Side-chain replacements in a minibinder against a SWIM zinc finger protein

A proline in a cysteine-rich loop marks this site on a SWIM zinc finger family protein from Bacillaceae. Beside the loop lie strands bearing aspartates, histidines and hydrophobic side chains.

Target sequence: MRDFSELMIEMEIHVNETIMKRGLTYYRENRIMDADIFPTHVHGIVNGKGDDYDTIVYLDQFENSICTCPFNGYCKHIAALVFYVQDHNEFMVEETNSFPAEIRGFSKDDLVQMIQTLGERNSFIRQAVLDYIRKEKP

The 69-residue starting binder: QLSAAEQRRAKIQVRFVEEEKKALQEFFRRHGLEGAAVSDDDDAEKKFPPEYKELKREFREAFDASLRQ

Folding the sequences together gives this model.
Amino acid sequence: MRDFSELMIEMEIHVNETIMKRGLTYYRENRIMDADIFPTHVHGIVNGKGDDYDTIVYLDQFENSICTCPFNGYCKHIAALVFYVQDHNEFMVEETNSFPAEIRGFSKDDLVQMIQTLGERNSFIRQAVLDYIRKEKP
Amino acid sequence: QLSAAEQRRAKIQVRFVEEEKKALQEFFRRHGLEGAAVSDDDDAEKKFPPEYKELKREFREAFDASLRQ
């Protein structure tokens, strides 16, 4: 389960206090009509008084969060969605790609052997690994 | 777990939301409505020209169409 305390801090930095209070009210009024919590962001539909708005909160890059409402800035819809994420983090959608998690279950020595075996079998894999090493290693 | 279709949908959703926001900002600039965008006002859009609703509808339709792929 992910800890969202850093997200809350970022919101408090970027969102005006008055707007943040309006966002809390919106959340408590159940105006988050639908929300999907992904590893990198949350996409929510927030019910406004005049329209419904698409709102995206970026969990690790809050400053890039956006809403399709007319307000140019960090609106109450963004704040409402942050409050929603804080209370509903158990519904985070997991990615179908289990590759990162599965490879973490192996020791370093096993992973080295795996890369060597795959590289022996496939020159594209071998070259891709070499390119990565030469590009990313200082 | 997130299926391949759900991952594609999520990426499309983000792209369309970002594009819609950019289009709204450009729309406000062209129509001299940037002043209305400084207040967090739920009723502000009721005062916008009819082209505003057409823009919003076009993005919704384009998004829905891309999901049917």
């Amino acid at each position: 389960m992910r800890d969202f305390s850093e997200l809350m801090i970022e919101m408090e930095i970027h969102v005006n206090e008055t707007i943040m209070k309006r966002g809390l009210t919106y959340y408590r009024e159940n105006r988050i009509m639908d929300a999907d919590i992904f590893p990198t962001h949350v996409h929510g539909i927030v019910n406004g008084k005049g329209d419904d708005y698409d709102t995206i909160v970026y969990l690790d890059q809050f400053e890039n969060s956006i809403c399709t409402c007319p307000f140019n800035g960090y609106c109450k819809h963004i704040a409402a969605l942050v409050f929603y994420v804080q209370d509903h983090n158990e519904f985070m959608v997991e990615e179908t790609n289990s590759f990162p998690a599965e490879i973490r279950g192996f020791s370093k020595d096993d992973l080295v052997q795996m890369i060597q075996t795959l590289g022996e079998r496939n020159s594209f894999i071998r070259q891709a690994v070499l390119d990565y090493i030469r590009k990313e290693k200082p | 777990q997130l299926s391949a279709a759900e991952q594609r949908r999520a990426k499309i959703q983000v792209r369309f939301v970002e594009e819609e926001k950019k289009a709204l900002q450009e729309f406000f600039r062209r129509h001299g409505l940037e002043g209305a965008a400084v207040s967090d006002d739920d009723d502000a859009e009721k005062k916008f020209p009819p082209e505003y609703k057409e823009l919003k509808r076009e993005f919704r339709e384009a998004f829905d169409a891309s999901l049917r792929q």

All structures and binding outcomes described here are computed, and none comes from an experiment. Each candidate is made from the best design so far, called the parent, and is compared with it.

1. L2F leaves predicted affinity about the same and is not kept. In the binder's N-terminal loop, leucine rests against target F38 and V93. Phenylalanine covers the same pair, while the backbone hydrogen bonds to target E94 and T96 disappear. The patch seems to accept either hydrophobic side chain.

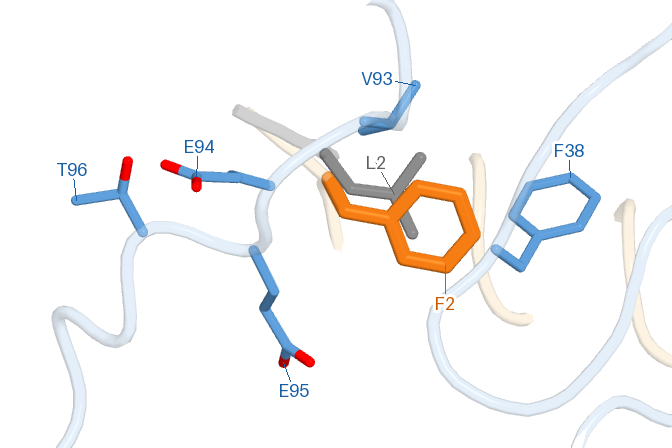
L2F near target F38, V93, E94 and T96, with the old side chain gray, the new one orange and target residues blue. Each close-up shows one of several predicted models, with close polar atoms joined by dashes; the discussion ignores those that don't recur across predictions.

2. Y52K is predicted to bind much more weakly and is dropped. The tyrosine, in binder helix 4, only grazes target P70, yet with lysine the binder cannot be placed reliably. So small a contact does not explain the loss; the ring may support the binder's own fold.

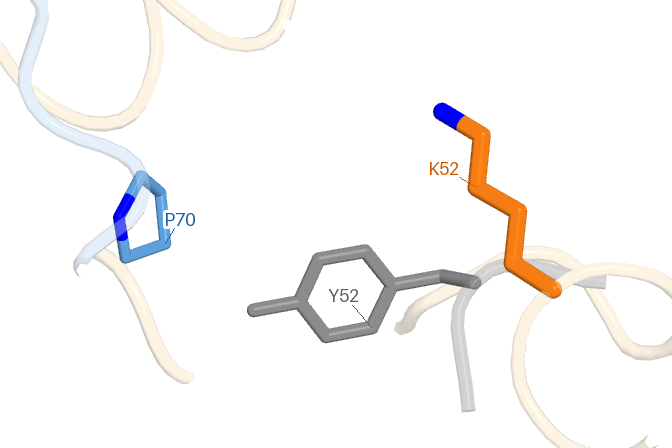
Y52K laid onto the parent's pose, beside target P70.

3. K21M is disfavored by the calculation, so lysine stays. From binder helix 1, it donates hydrogen bonds to the backbone of target C67, C69 and F71. Methionine has no donor on its side chain and simply lies against target I66. New salt bridges elsewhere apparently do not make up for releasing the loop.

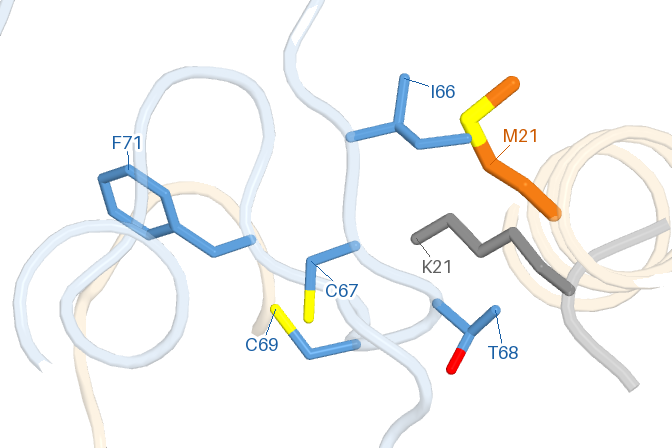
K21M with target I66, C67, C69 and F71.

4. E6A is predicted to bind more tightly and becomes the parent. The helix 1 glutamate has no stable partner, and alanine just brushes target F38. Nearby, binder R9 gains a salt bridge and Q13 a hydrogen bond to target D36, although hydrogen bonds to target E94 and Y58 are lost. Removing the acid may free R9 to face the target.

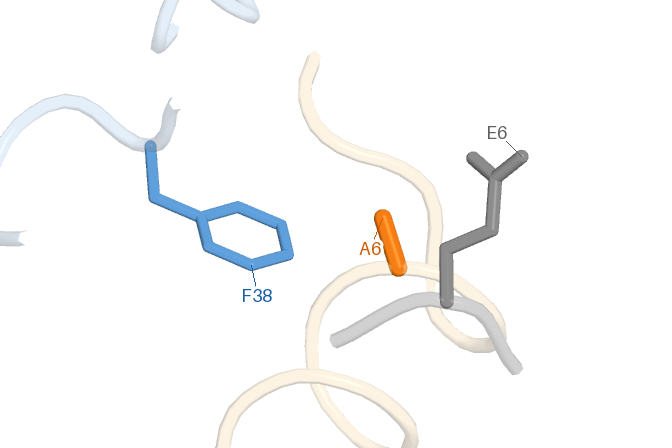
E6A beside target F38.

5. With A10R, predicted affinity is far lower, and alanine stays. Both side chains reach from helix 1 to target F38, and arginine adds salt bridges to target D34 and D36. However, binder R9 and Q13 lose their hold on D36. The bulky newcomer probably displaces neighbors that already serve this acid.

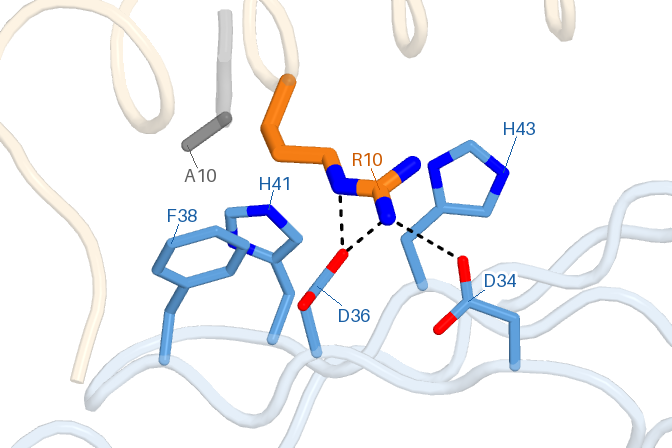
A10R among target D34, D36, F38, H41 and H43.

6. E20D is strongly disfavored by the calculation and is discarded. The helix 1 glutamate touches target T68 and sits near the like charge of target D54. The shorter aspartate keeps the first contact and avoids the second, while binder F63 leaves target H43. These changes do not account for so large a loss.

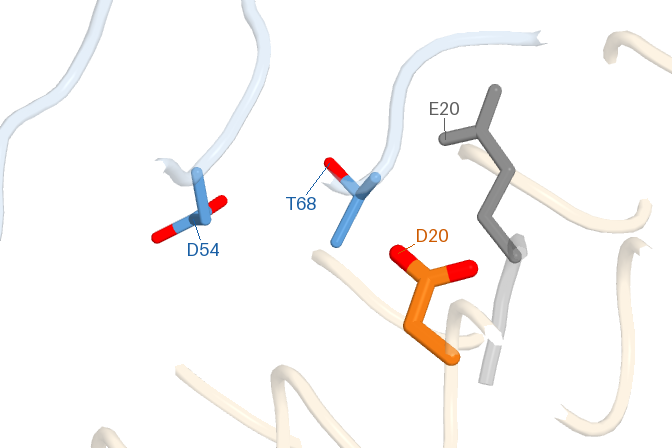
E20D with target D54 and T68.

7. Y52I is predicted to bind far more weakly, and the parent stands. In this parent the tyrosine lightly touches target D51, Y53 and P70. Isoleucine makes no lasting contact, and binder E45 slips off P70. A branched aliphatic side chain seems a poor substitute for the flat ring, despite being hydrophobic.

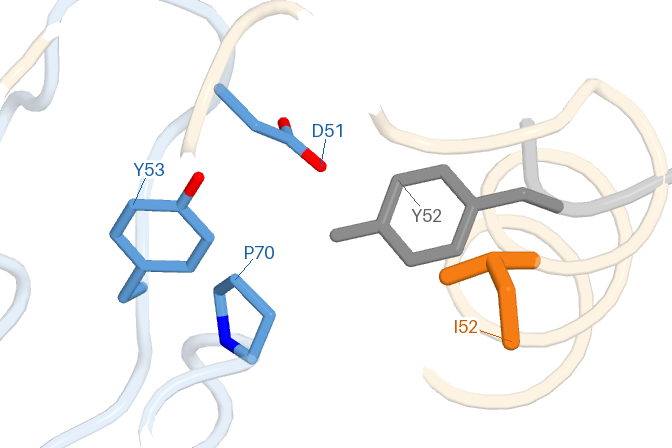
Y52I near target D51, Y53 and P70.

8. Y52F lowers predicted affinity and is not adopted. Phenylalanine settles against target P70, and binder K56 gains a hydrogen bond to target T68, so the contacts do not explain the decline. The penalty is milder than for lysine or isoleucine, suggesting that both the ring and its hydroxyl matter.

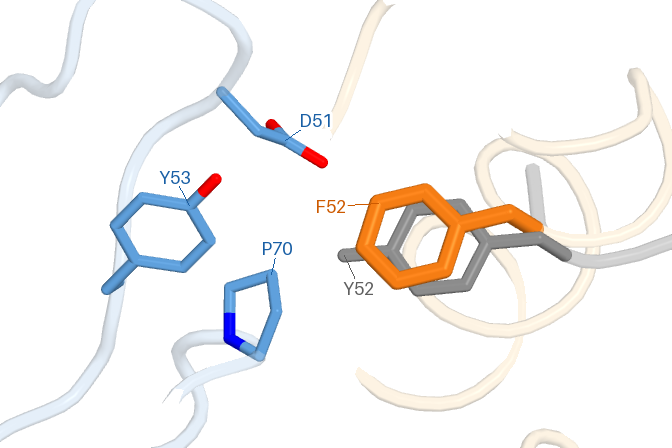
Y52F near target D51, Y53 and P70.

9. R9K+Q13R is predicted to bind more weakly, and neither replacement is kept. On helix 1, lysine 9 gives up the salt bridge to target D36. Arginine 13 still leans on target H43 but lacks glutamine's hydrogen bonds to H43 and D36. Losing this network is a plausible cause, though this candidate cannot separate the two replacements.

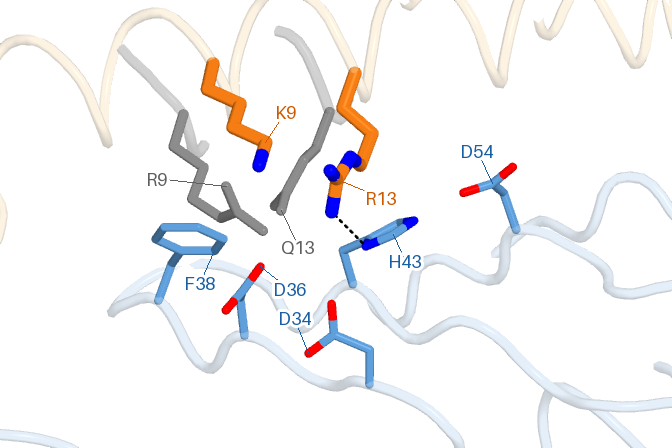
R9K+Q13R with target D34, D36, F38, H43 and D54.

10. The calculation disfavors D43W, so aspartate remains. This helix 3 position has no regular target contact until tryptophan reaches target P70. The binder shifts, gaining some polar contacts but losing those from its Q13 to target H43 and its D40 backbone to target R22. Accommodating the large ring may cost more than it returns.

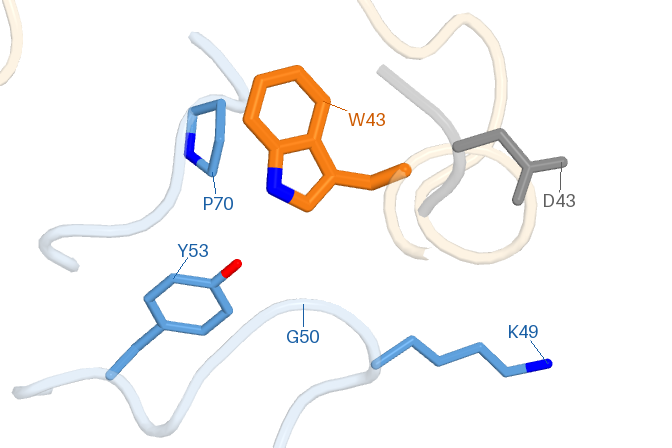
D43W near target K49, G50, Y53 and P70.

11. For A6L+Y52K, predicted affinity is much lower, and the pair is dropped. The parent's light contacts with target F38, D51, Y53 and P70 give way to a complex too uncertain to interpret. Y52K alone behaves this way in candidate 2, so it is the likely cause, and little can be said about leucine 6.

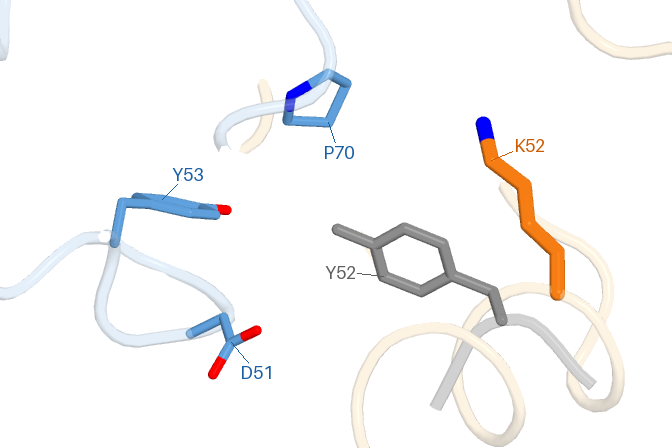
Y52K from A6L+Y52K, laid onto the parent's pose near target D51, Y53 and P70.

12. D40E is predicted to bind more weakly and is set aside. This binder loop aspartate nestles among target I19, F71, C75 and K76, forming salt bridges with target R22 and K76. Glutamate has the same charge but only skims R22. The pocket appears to suit the shorter acid.

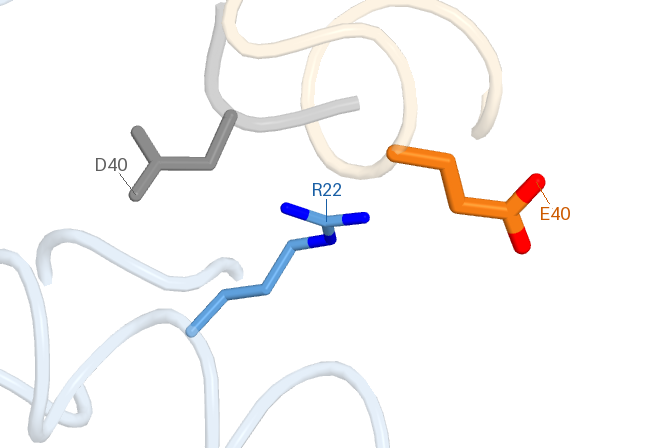
D40E beside target R22, with the parent laid onto the new pose.

13. E18D+E45K makes little difference to predicted affinity, so the parent stands. Binder position 18 remains marginal beside target I66. In helix 3, lysine 45 turns a like-charge approach to target D51 into a salt bridge and hydrogen-bonds to target K49 and Y53. Meanwhile binder D40 loses target I19 and R22, which may cancel the gain.

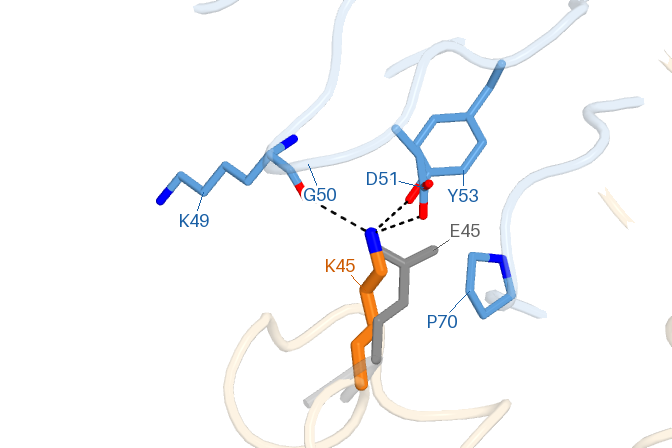
E45K with target K49, D51, Y53 and P70.

14. V38Q is favored by the calculation and is carried forward. Valine and glutamine alike make only glancing contact from helix 2 with target F71. Elsewhere, binder E45 closes against target Y53 and binder F63 leaves target H43. The contacts offer no clear explanation; a polar side chain may simply suit this edge of the interface.

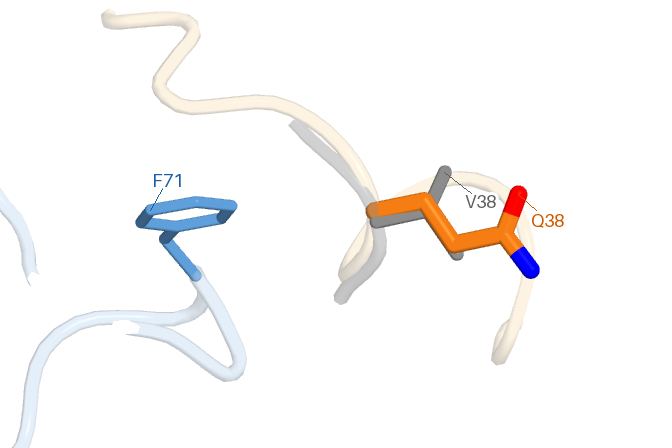
V38Q beside target F71.

15. Predicted affinity is lower with A37K, which is not kept. The helix 2 alanine shares a main-chain hydrogen bond with target N72. Lysine loses it and hardly reaches target F71, while the salt bridges from binder D40 to target R22 and binder D42 to target K49 break. The long cationic side chain may unsettle the adjoining acidic loop.

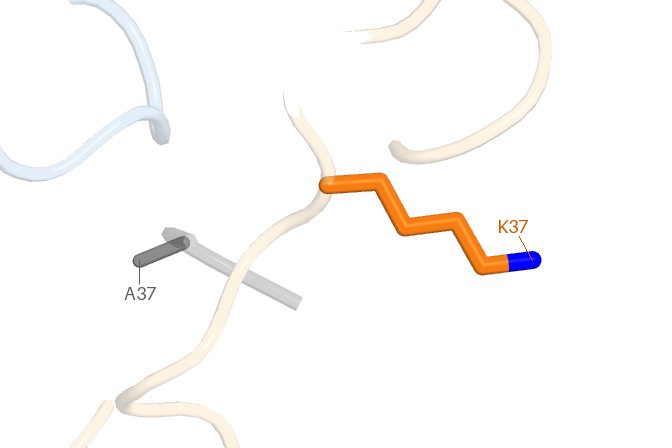
A37K with the parent laid onto the new pose and no target residue close enough to draw.

16. R60E is predicted to bind much more weakly, so arginine stays. Its salt bridge from helix 4 to target D54 vanishes, and glutamate finds no partner. Binder R9 and Q13 also let go of target D36. An added negative charge is probably repelled by this acidic face.

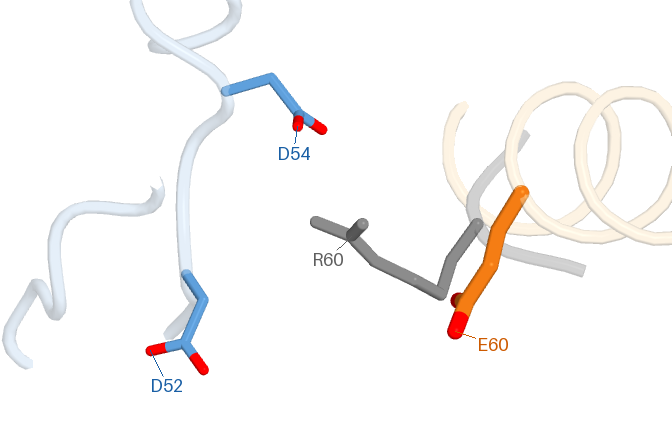
R60E near target D52 and D54.

17. R9K alone is predicted to bind about as tightly as the parent and is not adopted. Lysine preserves the salt bridge to target D36, so either cation seems adequate. This points to Q13R, alone or in combination, as the trouble in candidate 9, although the parents differ.

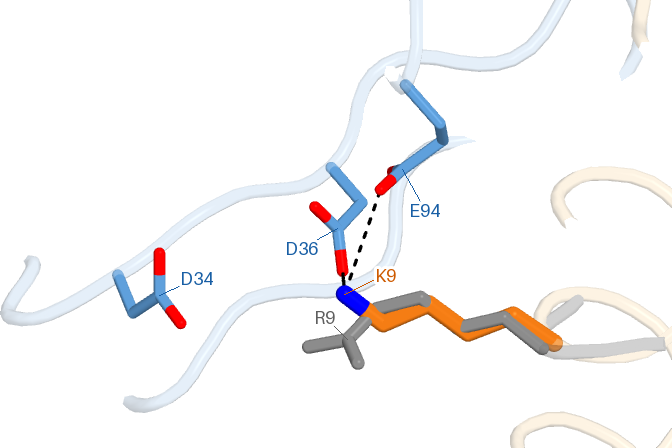
R9K with target D34, D36 and E94.

18. S39T has no clear effect on predicted affinity, and serine stays. Either hydroxyl-bearing residue in this binder loop only brushes target F71, so the extra methyl group seems to add little. Binder D40 loses its salt bridge to target R22 without an evident penalty.

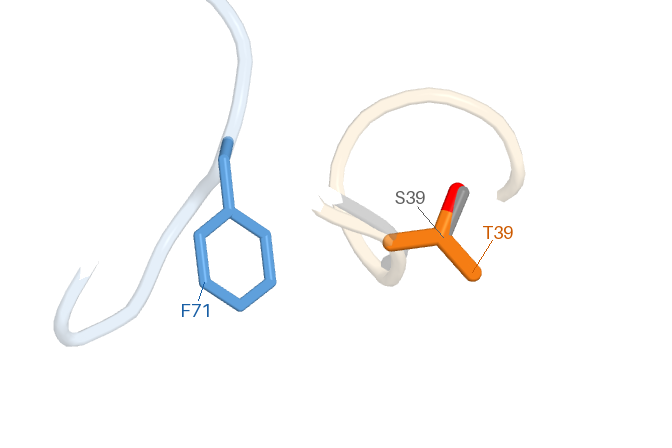
S39T beside target F71.

19. With V14I+F63K, predicted affinity is higher, and both replacements are kept. Isoleucine 14 meets target H41 and I56, as valine does, with one more carbon. In helix 4, lysine 63 forms a salt bridge with target D54, where phenylalanine merely rested, and binder R60 switches from D54 to target D51. Fuller packing and better charge pairing are both plausible, but neither replacement is tested alone.

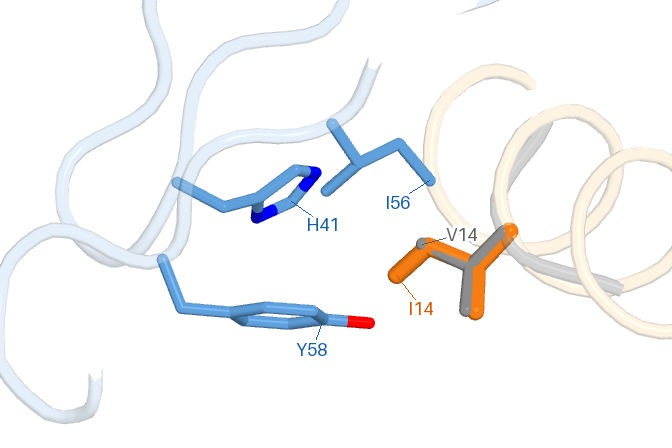
V14I with target H41, I56 and Y58.

The best design is candidate 19, which carries E6A+V14I+V38Q+F63K and is predicted to bind far more tightly than the start, with a confidently modelled interface.

Its sequence: QLSAAAQRRAKIQIRFVEEEKKALQEFFRRHGLEGAAQSDDDDAEKKFPPEYKELKREFREAKDASLRQ

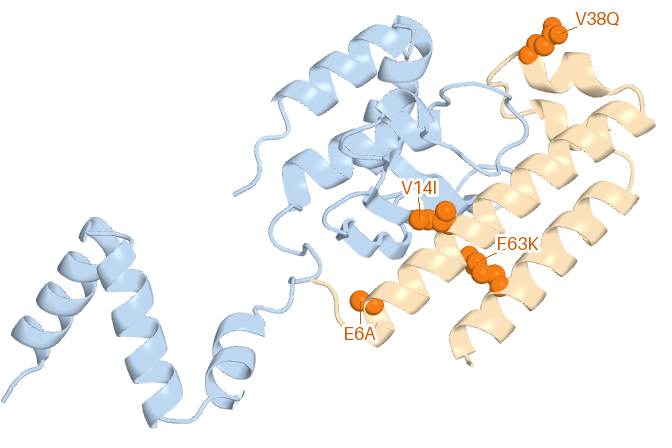
The final complex, with the target pale blue, the binder pale orange and the side chains that differ from the start as orange spheres.

Against the target's strands, the predictions favor a helix with compact hydrophobic side chains: binder A10 on target F38, and binder I14 and V17 around target I56. Beside them, they favor a cation at binder position 9 for target D36 and a glutamine at 13 linking target D36 and H43. Basic residues at binder positions 60 and 63 complement target D51 and D54.

At the cysteine-rich loop, the favored design uses binder K21 to hydrogen-bond to the backbone, while its F28 and F48 cover target P70. A short acid at binder position 40 fits between target R22 and K76. The predictions also prefer binder A6, E20, A37, Q38 and Y52, for reasons the direct contacts explain only partly or not at all.

They disfavor long basic side chains at binder positions 10 and 37, tryptophan at 43, an acid at 60, and every tested substitute for Y52. Even swaps that preserve charge lower predicted affinity at positions 20 and 40, so side-chain length deserves as much care as charge.